# Designing a minibinder against a DUF4238 domain-containing protein from Eubacteriales

Target sequence: MNILGCPLKISATKQIYFPRLYIQHFGISPDKSVTVIRENHKDYFVYRIDVGHDLHENETRVVIRNGFTTIPTKFIRSNGLEPGKDNLFLLGIENGLKVSVKKDML

Starting binder sequence: HSERDLRRALKRLLPPKDVDAFVDMFINAKDIADFEENMRILAKKIGNEEAAKEFAKLLKKAEREGKTSKEYLFDLAVRFIIKLAQ

Predicted starting complex, target first:
């Protein structure tokens, strides 16, 4: 069973912070700047370790720096989110970290 | 332009504690919506909201000319930020 329901506040600069134990569990150092693959979906993301594969059309290379990463403006707007106020929700999954607008993460 | 150029310019505009967040915002920007909103946030932070209007005009020009690649927009943003920092 993956860890459920960790709320991640969206900062005023459109950033979320991955708790240290989550990011370390999936092999991403919390004290470094790393490039990872973000799978883009309508109302969630999946962050995966970059293994050098060719990117699919719904994938983007993004930077996680000291546990922080930036959320796209279109995602924020299309889901009616307000930076500085609303949360996303984090779930550890087999091959990555899922970040969703929905608290109930299947 | 590079992340180093961006960071150098932002260090002249922002308190040290805020530089990383703004660098990351622009490095992770991929389209016009991101660059426009990022510049609006920066402009508000530095008390120069007129800068956001000026940059929006540059973005509209870039869009009219079909120059909307992430690389072009990033370079445009960094050049603009350097000018702000002078």
């Amino acid at each position: 069973m993956n860890i459920l329901g960790c709320p991640l506040k969206i900062s005023a600069t459109k950033q979320i912070y991955f708790p240290r134990l989550y990011i370390q569990h999936f092999g991403i150092s919390p004290d470094k700047s790393v490039t990872v693959i973000r799978e883009n979906h309508k109302d969630y993301f999946v962050y995966r370790i970059d293994v050098g594969h060719d990117l699919h059309e719904n994938e983007t290379r993004v930077v996680i720096r000291n546990g922080f990463t930036t959320i796209p403006t279109k995602f924020i707007r299309s889901n009616g989110l307000e930076p500085g106020k609303d949360n996303l929700f984090l779930l550890g999954i087999e091959n990555g970290l899922k970040v969703s607008v929905k608290k109930d993460m299947l | 332009h590079s992340e180093r150029d961006l960071r150098r310019a932002l260090k002249r505009l922002l308190p040290p504690k805020d530089v990383d967040a703004f660098v990351d915002m622009f490095i992770n920007a991929k389209d016009i919506a991101d660059f426009e909103e990022n510049m609006r946030i920066l402009a508000k932070k530095i008390g120069n909201e007129e800068a956001a209007k000026e940059f929006a005009k540059l973005l509209k020009k870039a869009e009219r000319e079909g120059k909307t690649s992430k690389e072009y927009l990033f370079d445009l943003a960094v050049r603009f930020i350097i000018k702000l920092a002078q």

All structures and outcomes described here are computed by a structural model, and none has been verified by measurement.

## Contacts with the target's Thr73 and Arg65

When Asp34Glu is applied to the starting binder, contact with the target should weaken. In binder helix 3, Asp34 hydrogen-bonds to the side chain and backbone of the target's Thr73. The model cannot place this candidate confidently, but glutamate keeps the charge, so its extra length probably spoils the geometry.

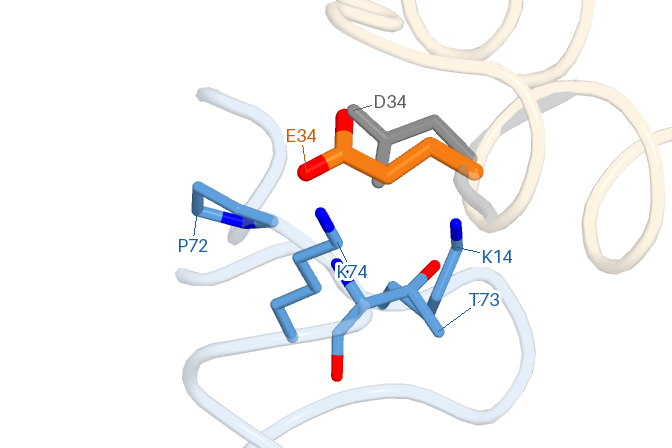
Asp34Glu overlaid on the earlier pose near target Thr73 and Lys74, with the old side chain gray, the new one orange and target residues blue. Here and below, any dashes link polar atoms that lie close in one sampled model; the discussion ignores those that don't recur across predictions.

When you put Arg7Asn into helix 1, predicted affinity falls. Binder Arg7 lies near the target's Arg65, so removing a like charge might seem helpful. Yet no reliable pose emerges, and the contacts do not explain the loss.

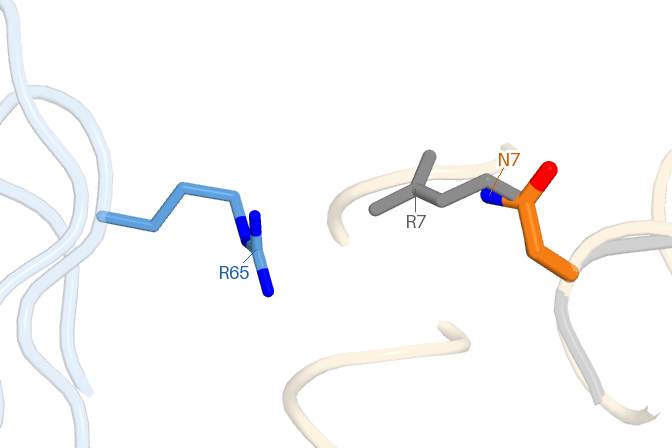
Arg7Asn overlaid on the earlier pose beside target Arg65.

The Asp24Ile variant is predicted to bind far better and becomes the running best. In helix 2, Asp24 rests against the target's Arg65 and forms a salt bridge with it. Isoleucine gives up the bridge but keeps the packing and a hydrogen bond from its backbone to target Thr70. A nonpolar group may suit arginine's hydrocarbon stem, and it costs less than a carboxylate to strip of water.

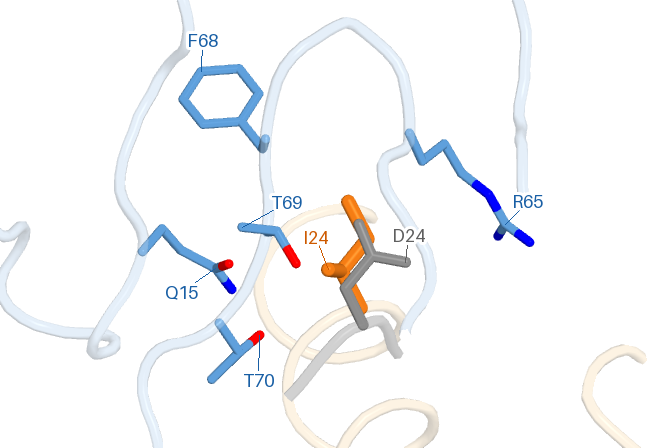
Asp24Ile with target Arg65, Phe68 and Thr70.

## Helix 3 and the approach to it

Asn38Trp appears strongly detrimental to predicted binding. Binder Asn38, in helix 3, hydrogen-bonds to the target's Lys14, and the candidate has no dependable pose. Tryptophan lacks the amide oxygen that can accept a bond from lysine, and may also be too bulky.

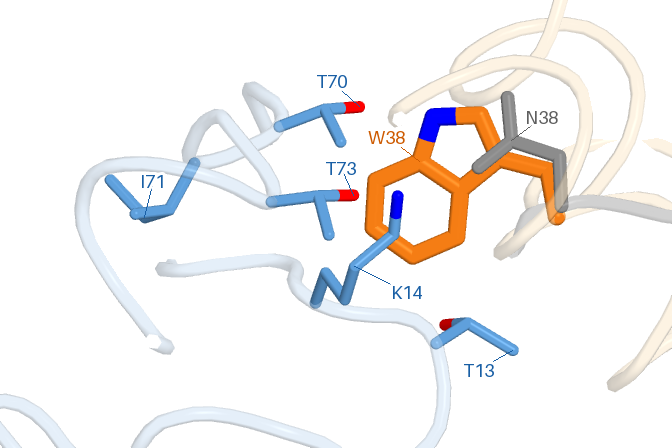
Asn38Trp overlaid on the earlier pose near target Thr13, Lys14 and Thr73.

Swapping in Glu37Ile is expected to leave a much weaker binder. Glu37, on the same helix, lies against the target's Lys14 and Thr73 and pairs with its Arg77. The new pose is uncertain, but isoleucine cannot form that salt bridge, a likely cause of the loss.

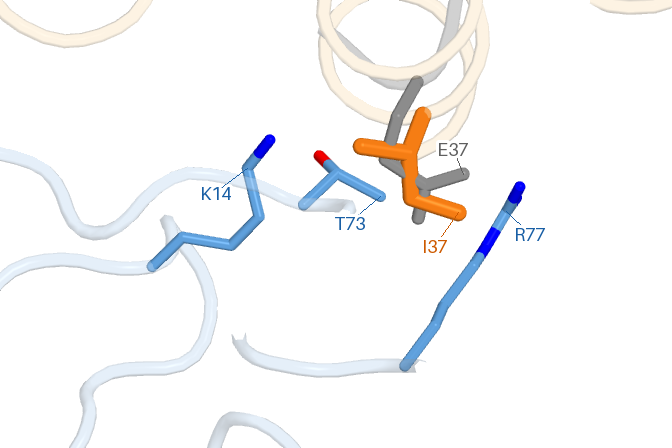
Glu37Ile with target Lys14, Thr73 and Arg77.

When Asp31Gln is applied, contact with the target should weaken sharply. Asp31, in the binder loop before helix 3, touches the target's Lys74 and forms a salt bridge with it. The candidate cannot be positioned reliably, suggesting that a longer, neutral amide is a poor replacement for this charge.

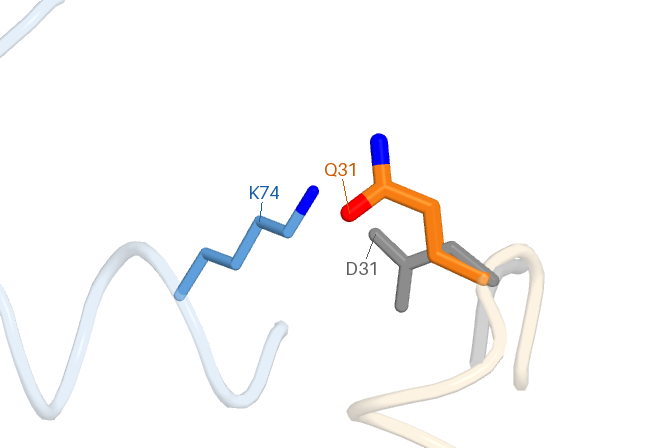
Asp31Gln overlaid on the earlier pose beside target Lys74.

## Helices 1 and 2

When you put Asn28Gln into helix 2, predicted affinity drops steeply. Binder Asn28 nestles against the target's strand residues Val62 and Val63 and hydrogen-bonds to the Val63 backbone. The model finds no convincing pose for the candidate. Glutamine offers the same amide one carbon farther out, so reach probably matters.

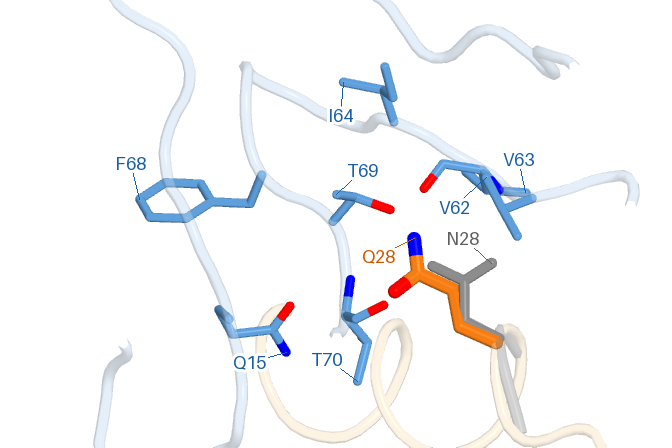
Asn28Gln overlaid on the earlier pose near target Val62, Val63 and Thr70.

The Asp5Glu variant is predicted to bind better and joins Ile24 in the running best. Neither side chain at this helix 1 position makes lasting contact with the target, so contacts do not explain the gain. Glutamate generally favors helices more than aspartate does, which might steady the binder.

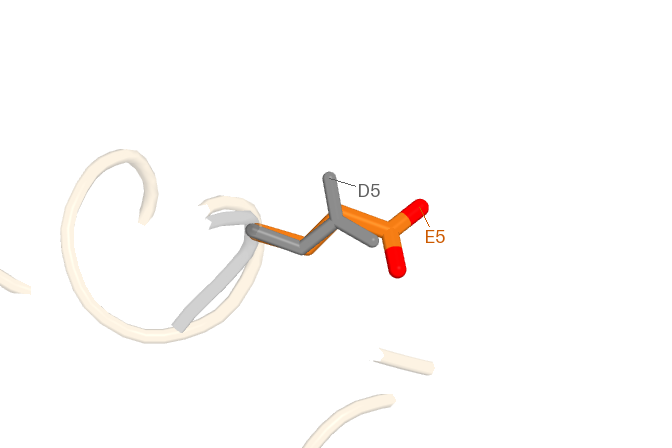
Asp5Glu, with no target residue close enough to be drawn.

Ala21Ile appears highly detrimental to predicted binding. In helix 2, the backbone of Ala21 hydrogen-bonds to the target's Gln15, whereas isoleucine loses that bond and leans on target Thr13. Binder Met25 leaves target Lys14, and binder Asn28 trades packing on Thr70 for a hydrogen bond to Thr69. The larger side chain seems to nudge the helix out of place.

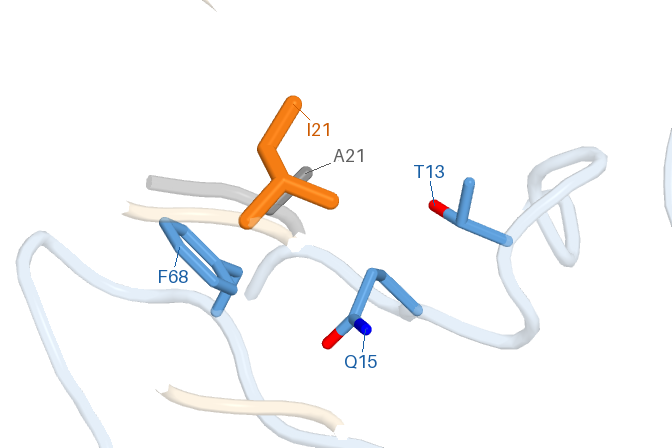
Ala21Ile with target Thr13, Gln15 and Phe68.

## Across the faces of helices 2 and 3

Swapping in Ala33Glu should leave an about equally good binder, and the running best is unchanged. Both side chains, in helix 3, rest on the target's Thr73 and Lys74, and binder Asn28 picks up contact with target Val62. There seems to be room for glutamate, but it forms no salt bridge despite the neighboring lysine.

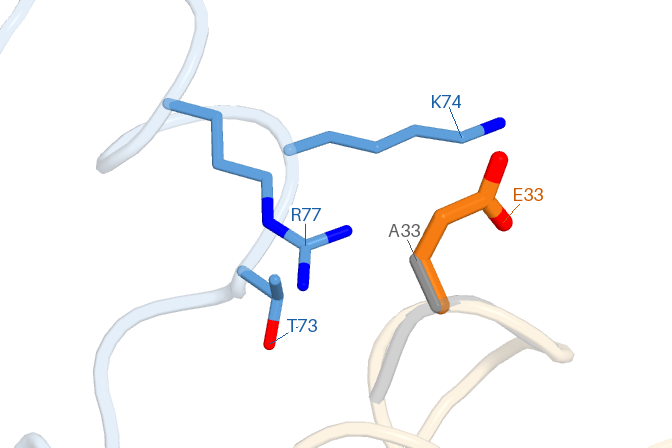
Ala33Glu with target Thr73, Lys74 and Arg77.

When Asn28Phe is applied, contact with the target should weaken greatly. Binder Asn28 here touches the target's Val63 and Thr70 and bonds to the Val63 backbone, which a phenyl ring cannot do. Like glutamine, phenylalanine yields no trustworthy pose, so the site appears to need both small size and polarity.

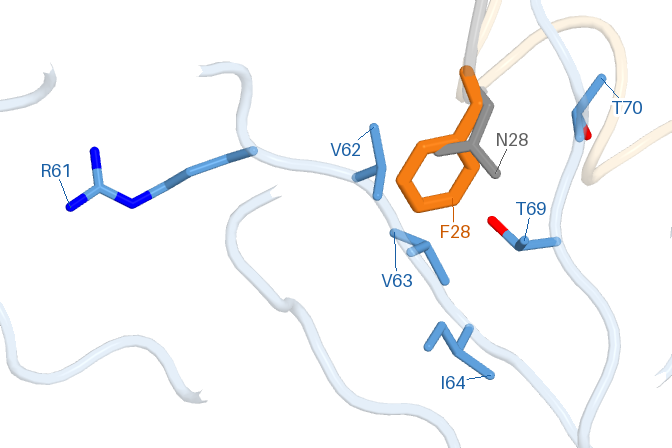
Asn28Phe overlaid on the earlier pose near target Val63, Thr69 and Thr70.

When you put Ala21Val into the binder, predicted affinity falls a long way, and the pose becomes uncertain. Valine is smaller than isoleucine but also branches next to the backbone. Both results suggest that such bulk hinders the close approach that lets Ala21 bond to the target's Gln15.

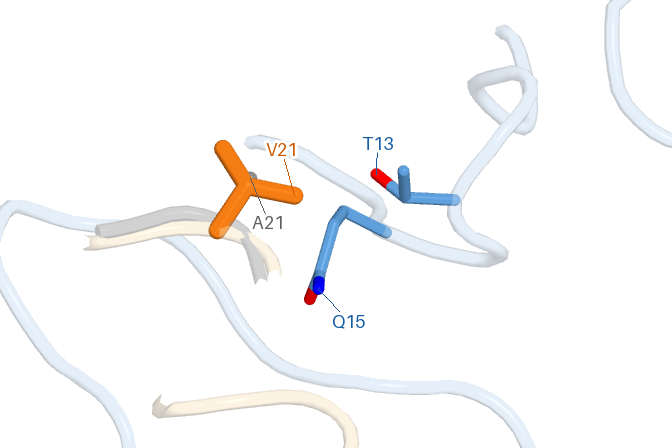
Ala21Val overlaid on the earlier pose beside target Thr13 and Gln15.

The Glu37Leu variant is predicted to bind far worse. Leucine preserves the packing on the target's Lys14 and Thr73 but loses the salt bridge to Arg77. Binder Glu36 pairs with Arg77 instead, Asp34 pairs with target Lys14, and Asn28 bonds to target Thr70, yet these do not compensate. Together with isoleucine, this points to a need for the acid at position 37 itself.

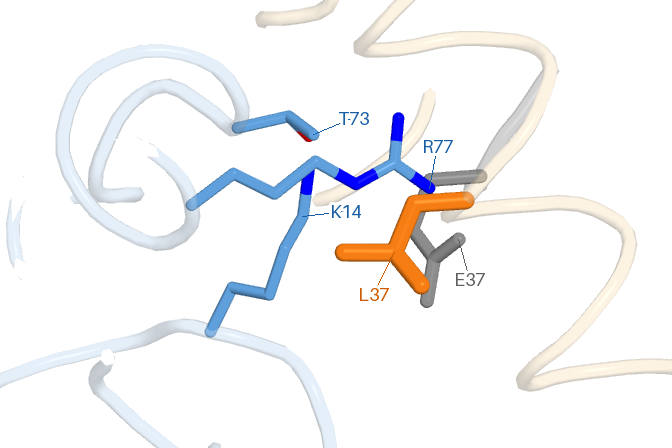
Glu37Leu with target Lys14, Thr73 and Arg77.

Asp34Met appears very detrimental to predicted binding. The model cannot settle on a pose, and methionine has no carboxylate to reproduce the hydrogen bonds from binder Asp34 to target Thr73. Since glutamate also fares worse, both short reach and hydrogen bonding probably count.

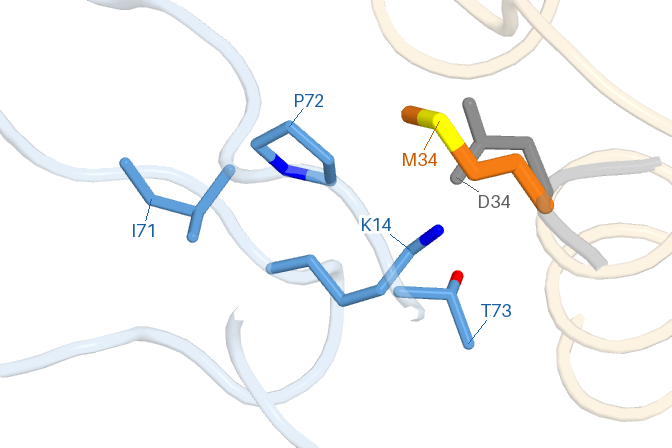
Asp34Met overlaid on the earlier pose near target Lys14, Pro72 and Thr73.

## Along the target's strand from Thr60 to Arg65

Swapping in Ile24Gln is expected to leave a far weaker binder. Binder Ile24 lies against the target's Arg65, while the glutamine candidate has no well-defined pose. Isoleucine outperforms both a charged and a neutral polar residue here, suggesting that its advantage comes from nonpolar packing rather than just the removal of charge.

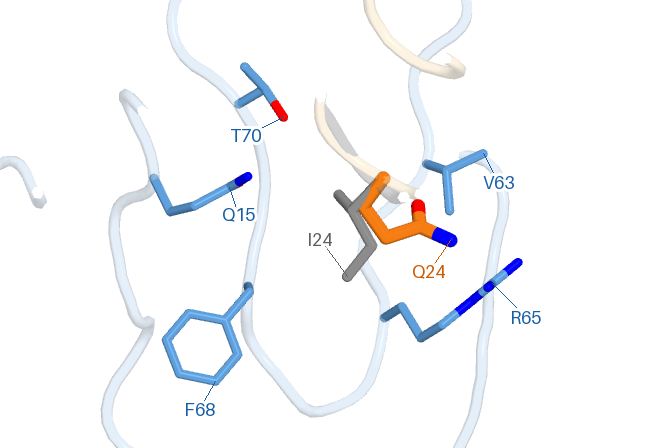
Ile24Gln overlaid on the earlier pose near target Val63, Arg65 and Phe68.

When Lys30Gln is applied, contact with the target should strengthen, and this candidate becomes the running best. Lys30, in the binder loop, touches the target's Thr60 and hydrogen-bonds to the Arg61 backbone, while glutamine keeps only the Thr60 contact. Binder Ile24 now reaches target Phe68, and Asn28 exchanges packing on Thr70 for a bond to Thr69. The gain may reflect this repacking, or the removal of positive charge near the target's Arg38 and Arg61.

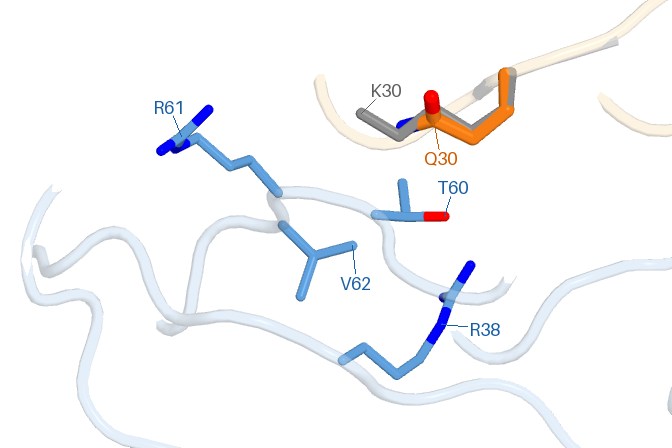
Lys30Gln with target Arg38, Thr60 and Arg61.

When you put Ile27Pro into helix 2, predicted affinity plunges. Binder Ile27 sits against the target's Val63, but proline makes no lasting target contact. The Ile24 contact with Phe68 and the Asn28 bond to Thr69 also disappear. Proline lacks a backbone NH and probably distorts the helix, which would explain why its neighbors suffer.

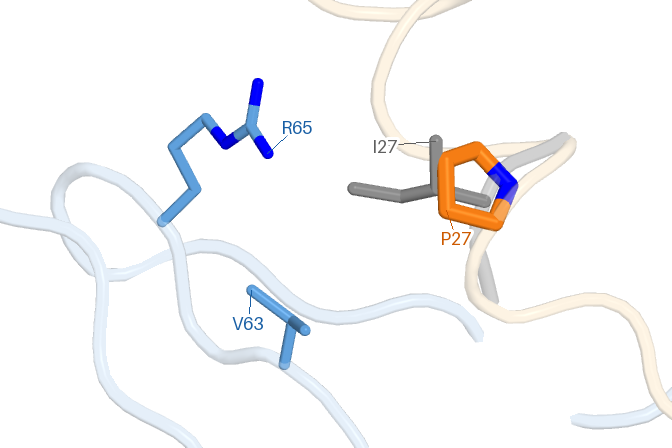
Ile27Pro with target Val63 and Arg65.

## What the target asks of a binder

The best design overall is Asp5Glu + Asp24Ile + Lys30Gln. It is predicted to bind far better than the starting binder, with a confidently modelled interface.

Final binder sequence: HSERELRRALKRLLPPKDVDAFVIMFINAQDIADFEENMRILAKKIGNEEAAKEFAKLLKKAEREGKTSKEYLFDLAVRFIIKLAQ

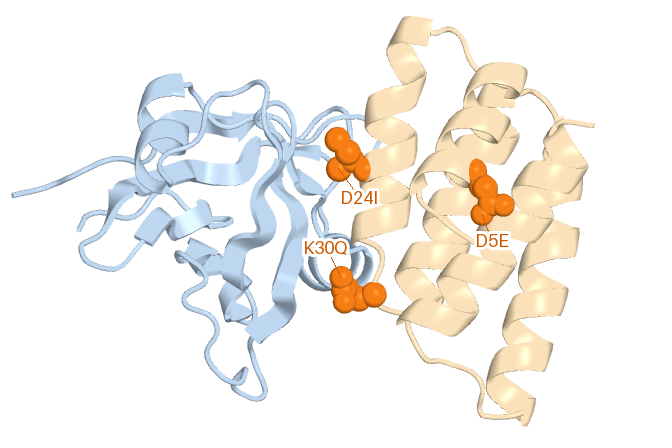
The final complex, with the target pale blue, the binder pale orange and the side chains that differ from the start as orange spheres.

On binder helix 2, the predictions favor nonpolar Ile24 against the target's Arg65 and Phe68, and Ile27 against Val63. They also favor a small Ala21 beside Gln15 and the short amide of Asn28 at the Val63 backbone.

The binder's loop and helix 3 do best with polar partners: Asp31 for the target's Lys74, Asp34 for Thr73, Glu37 for Arg77 and Asn38 for Lys14. Neutral glutamine is preferred to lysine at binder position 30, and position 33 accepts alanine or glutamate. In helix 1, Glu5 and Arg7 are favored for reasons the contacts do not reveal.

The predictions argue against larger side chains at binder positions 21, 28, 34 and 38, loss of the acid at 31 or 37, polar residues at 24, and proline at 27.